# Side-chain requirements for a nanobody against Immunity protein 53

A surface that combines an exposed β-strand edge with the flank of a helix poses a mixed chemical problem. Its backbone needs hydrogen-bond partners, while the side chains around it alternate between charged, aromatic and aliphatic. Immunity protein 53 of a polymorphic toxin system, from Micromonosporaceae, presents such a site to the 123-residue nanobody considered here. All structures are computed, and the effects on binding are estimates that no experiment has tested.

Target sequence: MGWDECLPELLAHLGEMGLVGLVKIDGEREHKPWTVVISGEGLDGASIRVDGNSLDYCLRHAIAALREHFPGELALD

Starting nanobody: QLQLVESGGGLVQAGGSLRLSCTASGFKGDMGWFRQGPGKEREFVASITRSGSNTYYADSVKGRFTISRDNAKNTLYLQMNSLKSEDTAVYYCAATNIIMHGSPLRESDVKYWGKGTRVTVSS

Predicted starting complex, target first:
Amino acid sequence: MGWDECLPELLAHLGEMGLVGLVKIDGEREHKPWTVVISGEGLDGASIRVDGNSLDYCLRHAIAALREHFPGELALD
Amino acid sequence: QLQLVESGGGLVQAGGSLRLSCTASGFKGDMGWFRQGPGKEREFVASITRSGSNTYYADSVKGRFTISRDNAKNTLYLQMNSLKSEDTAVYYCAATNIIMHGSPLRESDVKYWGKGTRVTVSS
């Protein structure tokens, strides 16, 4: 399964919702080198951050956190 | 404007209990407690996510301390049981606008600090 098939659509969807998505890989770190941050006006001044050992983990957990803390932001679909 | 007001500190005998409170408004993310003992650097004690769904503890307090929050009252709590002399410190309420999914609140991500409340554990 290619998570790269879903990443461009996910990022585009975040942008269409007025959110900011950031994906970072820090090759200088041995543990949890991946970071995903979701921020933007729809999050009431908050941001969501997930550090992890894979991009898939970070993305899944960032979306889960968004659904848990800001369920209205994802109700459009 | 974010305001943090701690209370509940005091003098207690070893083996005793205290409950710290922190009234906070305007927070959008995680909250936690840090402490600074005599001659030591400030250290992490416990943190809790925005919703209260996840809690994290330093190894030195795990099983004895319980962090909780009541978002309707904008209040963070730290229940401290089985207190030891090593728990003597100034305890600081900490807040951020970051929701740290899967990890504890980091000191570097803290945006606002309380003034601290002193806990003294006598033997």
């Amino acid at each position: 399964m290619g998570w790269d098939e879903c990443l461009p659509e996910l990022l585009a969807h975040l942008g269409e919702m007025g959110l900011v998505g950031l994906v970072k890989i820090d090759g200088e770190r041995e543990h949890k080198p991946w970071t995903v941050v979701i921020s933007g006006e729809g999050l009431d001044g908050a941001s969501i951050r997930v550090d992890g050992n894979s991009l898939d983990y970070c993305l899944r957990h960032a979306i889960a956190a968004l659904r848990e803390h800001f369920p209205g932001e994802l109700a459009l679909d | 404007q974010l305001q943090l007001v701690e209370s509940g500190g005091g003098l207690v005998q070893a083996g005793g209990s205290l409950r710290l409170s922190c009234t906070a408004s305007g927070f959008k993310g995680d909250m936690g407690w840090f402490r600074q003992g005599p001659g030591k650097e400030r250290e992490f004690v416990a943190s809790i996510t925005r919703s209260g769904s996840n809690t994290y503890y330093a190894d030195s307090v795990k099983g004895r301390f319980t962090i909780s929050r009541d978002n309707a009252k904008n209040t963070l709590y730290l229940q401290m049981n089985s207190l030891k002399s090593e728990d003597t410190a100034v305890y600081y309420c900490a807040a951020t606008n970051i929701i740290m999914h899967g990890s504890p609140l980091r000191e570097s991500d803290v945006k606002y600090w309380g003034k601290g409340t002193r806990v003294t554990v006598s033997s």

Numbering is sequential along each chain and follows no antibody scheme. In the starting model, binder residues N97, I99 and H101 of CDR3 pair with the target strand at S47 and R49. CDR2 meets the end of the helix, and CDR1 reaches the loop before the strand. Each candidate is compared with the parent sequence, meaning the best design up to that point.

## 1. R106Y

The R106Y variant and the parent sequence are predicted to bind about equally well. Binder R106, in CDR3, lies near the like charges of target R29 and R49. Tyrosine removes that charge but only grazes target D51, so any relief from repulsion seems to bring no net benefit. Arginine stays.

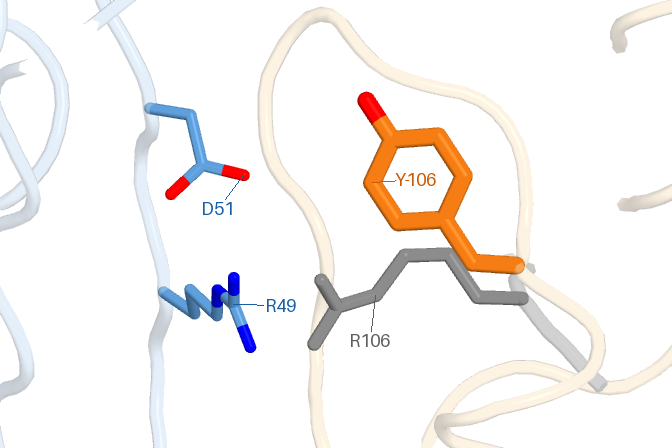
R106Y beside target R49 and D51, with the old side chain in gray, the new one in orange and target residues in blue. Dashes in these pictures mark polar contacts in a single prediction; the description keeps to bonds found in a majority of the models.

## 2. I99Y

The binder bearing I99Y is expected to engage the target less tightly than the parent sequence does. Binder I99 hydrogen-bonds through its backbone to target S47 and R49, and its side chain rests against I48, H69 and F70. With tyrosine, the complex cannot be placed reliably. The ring may be too large for this space, and it is not kept.

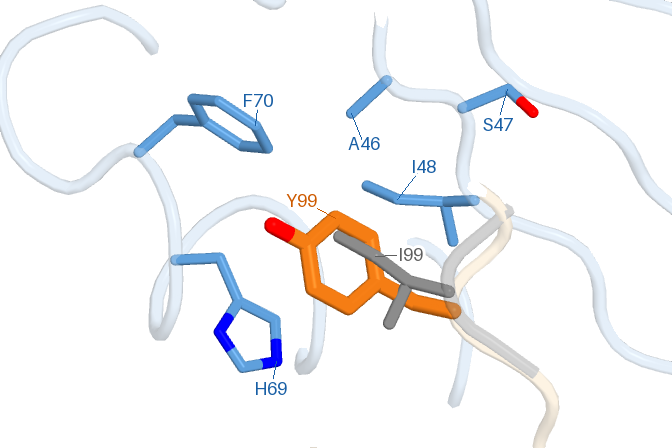
I99Y with target A46, S47, I48, H69 and F70.

## 3. I99T

What I99T produces is weaker predicted binding. Threonine keeps the β-branching of isoleucine but is smaller and more polar, and the modelled arrangement again becomes uncertain. The patch around target I48 and F70 probably favors a fully nonpolar partner of moderate size, and I99 is retained.

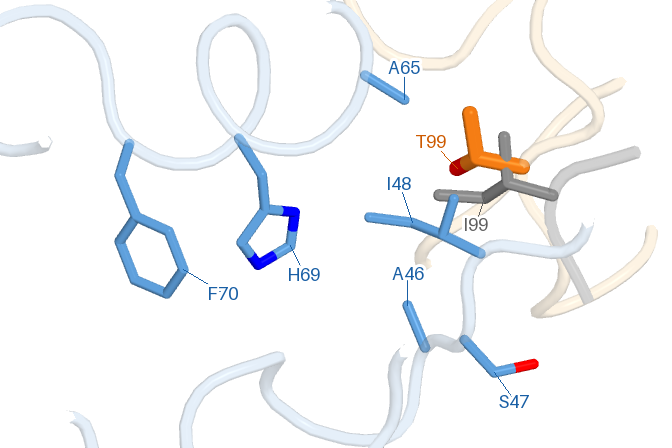
I99T among target A46, S47, I48, A65, H69 and F70.

## 4. G102V

The mutation G102V is predicted to strengthen the interaction with the target. This CDR3 glycine only brushes target K32, whereas valine lies against Y57 and H61 on the helix. Elsewhere, binder R106 moves clear of target R29 and settles against R49, while binder H101 loses its backbone hydrogen bond to R49. Covering the helix's aromatic rings plausibly outweighs that loss. G102V enters the parent sequence.

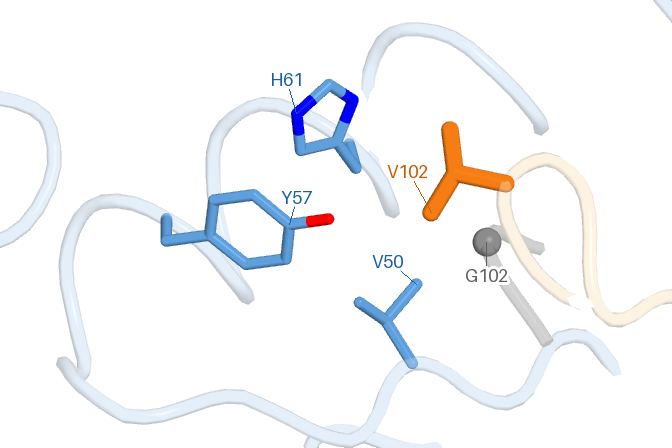
G102V with target V50, Y57 and H61.

## 5. S51L

Taken on its own, S51L appears in the model to favor binding. Binder S51, in CDR2, hydrogen-bonds to target E68. Leucine gives up that bond and fits against E68 and H69, while the neighboring binder R50 gains hydrogen bonds to the backbone and side chain of H69. A serine bond that competes with water may be worth less than this combination. S51L is carried forward alongside G102V.

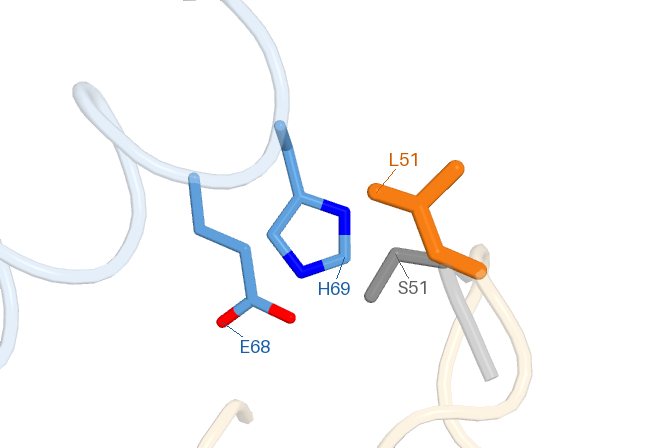
S51L next to target E68 and H69.

## 6. R50Y

Set against the parent sequence, the R50Y variant is predicted to bind far more weakly. Besides hydrogen-bonding to target H69, binder R50 lies along H69 and F70 where the helix ends. Tyrosine yields no dependable model of the complex, perhaps because a rigid ring cannot reproduce the flexible reach and multiple donors of arginine. The mutation is discarded.

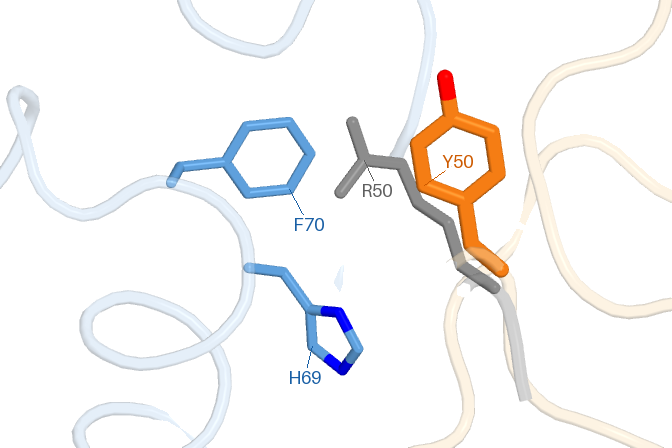
R50Y beside target H69 and F70.

## 7. R50A

The binder bearing R50A is expected to hold the target far less tightly than the parent sequence does. Alanine scarcely reaches target H69 and forfeits the hydrogen bonds and packing of arginine. Binder K28 also loses its close fit with target D44, G45 and A46, suggesting that R50 helps position more than its own loop. A new salt bridge from binder R106 to target D51 does not compensate, and R50 stays.

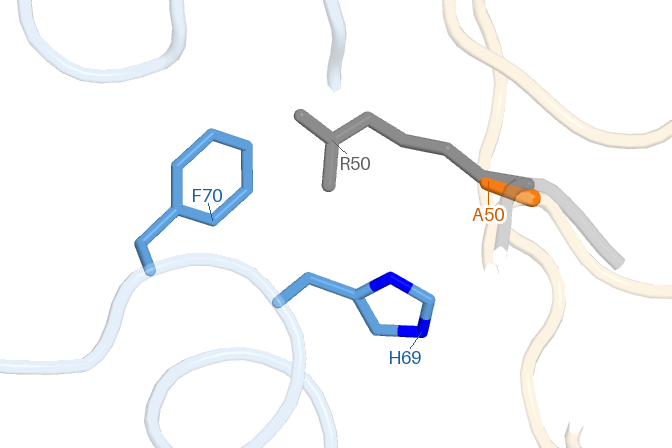
R50A with target H69 and F70.

## 8. M100Q

The computed result of M100Q is weaker binding. Binder M100, in CDR3, leans on target R49, a contact that glutamine hardly maintains. Binder R106 also exchanges its packing against R49 for a salt bridge with target D51. Methionine may suit the hydrocarbon stem of R49 better than an amide of similar length does, and the parent sequence keeps it.

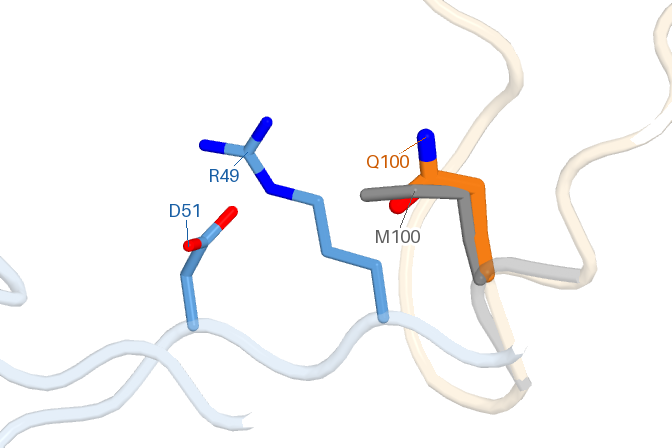
M100Q near target R49 and D51.

## 9. R50G

R50G is predicted to weaken the interaction greatly. Glycine leaves no side chain to meet target H69 and F70, and the binder has no well-defined placement. Added flexibility may contribute, although the large loss with alanine suggests that removing arginine is sufficient. The candidate is set aside.

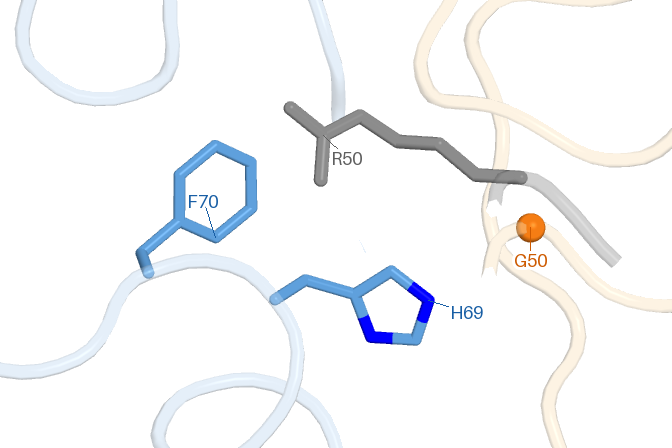
R50G alongside target H69 and F70.

## 10. R106W

By itself, R106W appears to disfavor binding in the model. In the parent sequence, binder R106 rests against target R49 despite their shared charge. Tryptophan makes only glancing contact with target R49 and D51, while binder D109 gains a salt bridge to R49. The more attractive charge pattern does not explain the result, but a poor fit of the bulky indole might. R106 is retained.

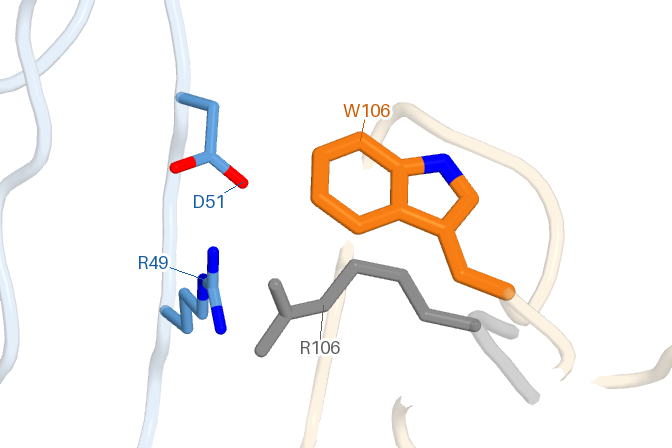
R106W with target R49 and D51.

## 11. H101R

Relative to the parent sequence, the H101R variant has far weaker predicted binding. Binder H101 sits against H61 and A65 of the target helix, and with arginine no trustworthy arrangement emerges. A long, charged side chain is probably hard to accommodate where strand and helix meet. The parent sequence is unchanged.

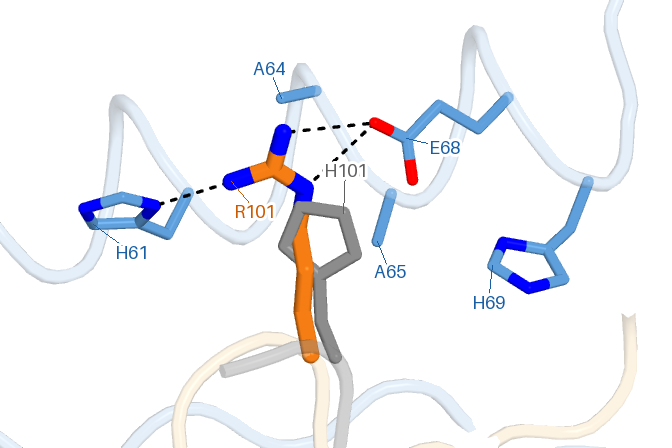
H101R facing target H61, A64, A65, E68 and H69.

## 12. H101F

With H101F, the binder is expected to engage the target far less tightly than the parent sequence does. Phenylalanine keeps the contacts with target H61 and A65 and adds A64, E68 and H69, while binder R106 loses its packing against target R49. These contacts do not account for so large a loss, though the wider footprint could reflect crowding. The mutation is not adopted.

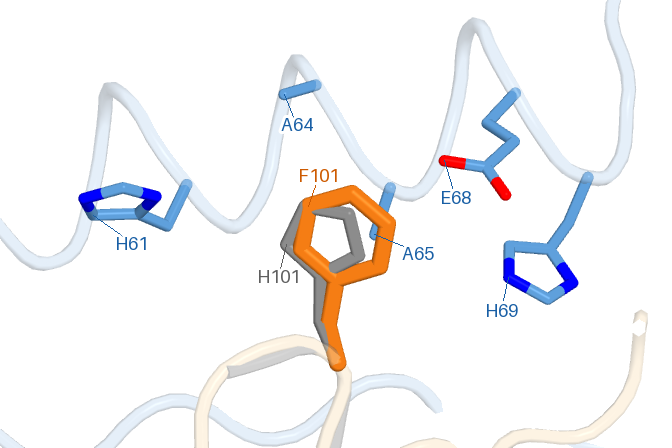
H101F with target H61, A64, A65, E68 and H69.

## 13. V102Y

What V102Y yields in the model is weaker binding. Valine touches both Y57 and H61 of the target, whereas tyrosine keeps only H61. Binder H101 trades its own contact with H61 for a hydrogen bond to target H69, and binder R106 trades packing against target R49 for the D51 salt bridge. The larger residue seems to unsettle the loop's fit, and V102 remains.

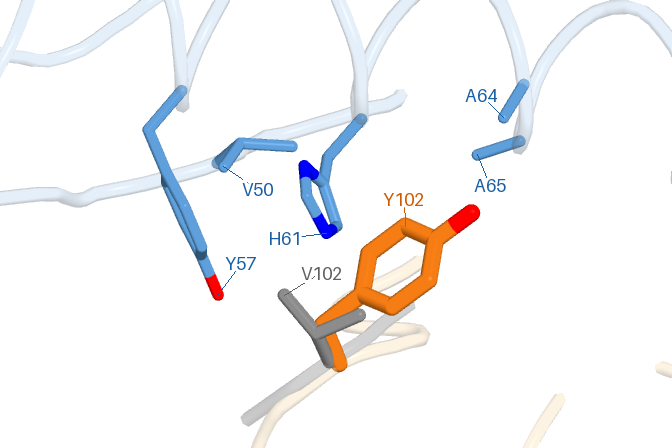
V102Y among target V50, Y57, H61, A64 and A65.

## 14. K28H

K28H is predicted to weaken the interaction with the target. Binder K28, in CDR1, runs along target D44, G45 and A46 and forms a salt bridge with D44. Histidine, shorter and mostly neutral, makes no persistent contact, and binder M100 and R106 both lose their packing against target R49. Reach and positive charge probably both matter, and lysine is kept.

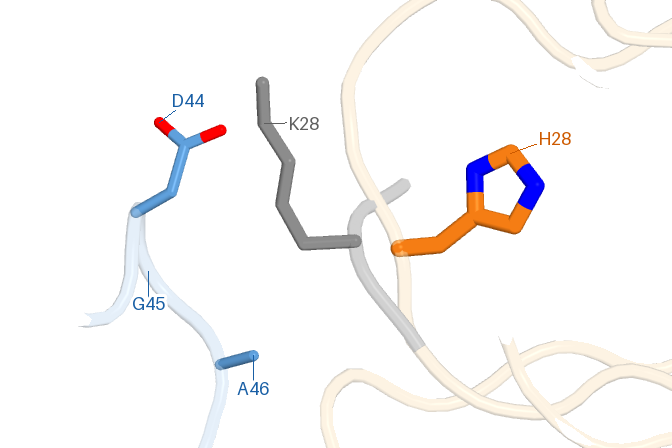
K28H beside target D44, G45 and A46.

## 15. R50Q

Considered alone, R50Q appears in the model to disfavor binding strongly. Glutamine still hydrogen-bonds to target H69 but lacks the bond to its backbone and the packing against H69 and F70. Binder I99 also loses a contact with target A46. Polarity alone therefore seems insufficient to replace arginine, which stays.

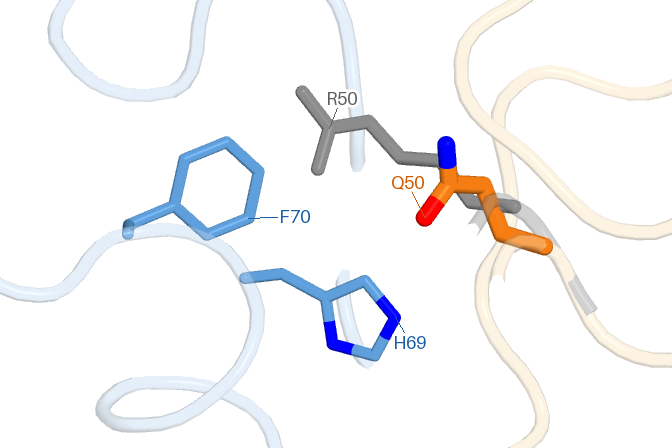
R50Q next to target H69 and F70.

## 16. H101W

Compared with the parent sequence, the H101W variant is predicted to bind far more weakly. Like phenylalanine, tryptophan extends beyond target H61 and A65 to A64, E68 and H69. Here binder R50 also loses its hydrogen bonds to H69, and binder I99 its contact with target A46. The indole appears to gain surface at the expense of its neighbors, and it is rejected.

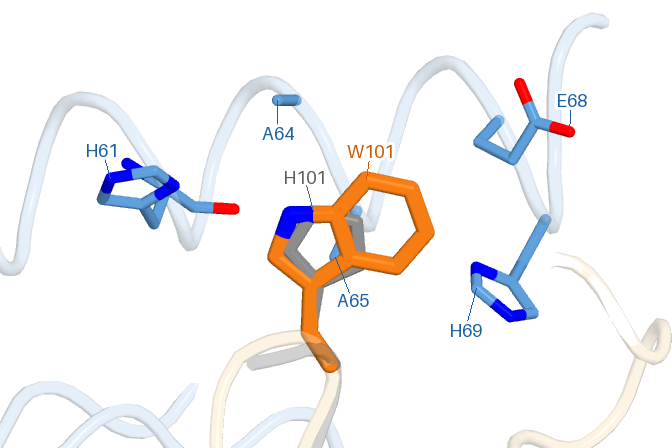
H101W facing target H61, A64, A65, E68 and H69.

## 17. H101P

The binder bearing H101P is predicted to engage the target far more tightly than the parent sequence does. Proline keeps the contact with target A65 and exchanges H61 for V50, so it touches both helix and strand. Binder M100 and R106 cease to lie against target R49, and R106 bridges to target D51.

A compact, nonpolar ring may fit where arginine and the larger aromatics cannot, and it may also stiffen CDR3. Proline has no backbone NH to donate, but this probably costs little, since the backbone hydrogen bond at this position is already absent after G102V. H101P is carried forward.

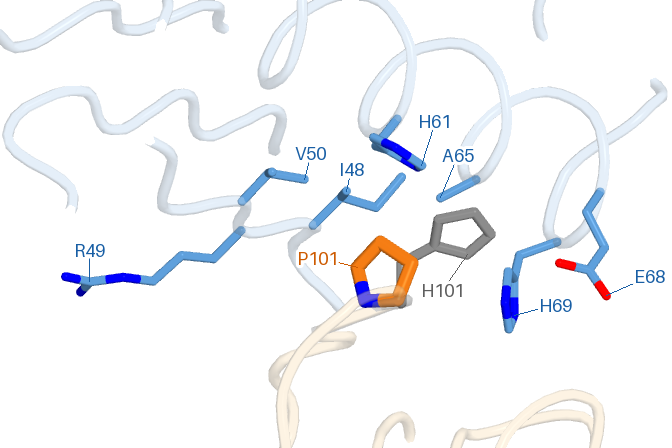
H101P with target I48, R49, V50, H61, A65, E68 and H69.

## What the target asks of a binder

The best design overall is S51L/H101P/V102 relative to the start, the valine coming from G102V, and its predicted binding is far stronger than that of the starting nanobody. Its interface is modelled with confidence.

Final sequence: QLQLVESGGGLVQAGGSLRLSCTASGFKGDMGWFRQGPGKEREFVASITRLGSNTYYADSVKGRFTISRDNAKNTLYLQMNSLKSEDTAVYYCAATNIIMPVSPLRESDVKYWGKGTRVTVSS

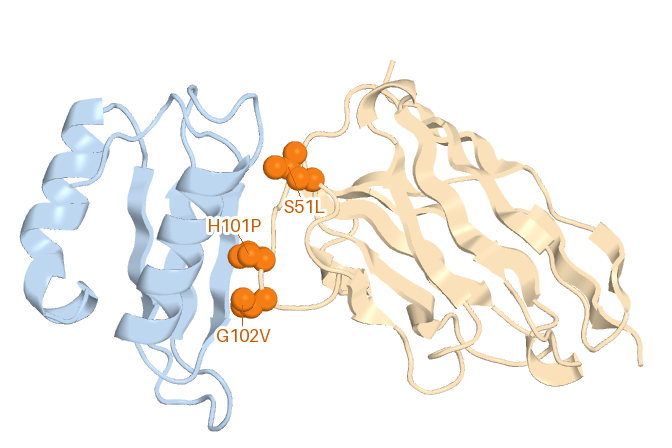
The final complex, with the target in pale blue, the binder in pale orange and the side chains that differ from the start as orange spheres.

The predictions favor a CDR3 that pairs with the target strand through the backbones of binder N97 and I99 and presents modestly sized nonpolar side chains. Isoleucine at 99 suits target I48, H69 and F70, proline at 101 suits V50 and A65, and valine at 102 suits Y57 and H61. The large aromatics tried at these positions are all disfavored, even when they touch more of the target, as are threonine at 99 and arginine at 101.

At the end of the helix, the models strongly prefer arginine at binder position 50, where it combines packing with hydrogen bonds to target H69. Beside it, leucine is favored at 51, while binder S53, which is never varied, hydrogen-bonds to target E68. The target loop around D44 favors the long, cationic lysine at binder position 28.

The evidence near target R49 is less decisive. Methionine outperforms glutamine at binder position 100, yet its packing is absent from the final model. Removing the charge of binder R106 brings no predicted gain, and its salt bridge to target D51 accompanies weaker and stronger candidates alike. Overall, the predictions favor a close, compact fit between strand and helix, flanked by long basic side chains, over added bulk.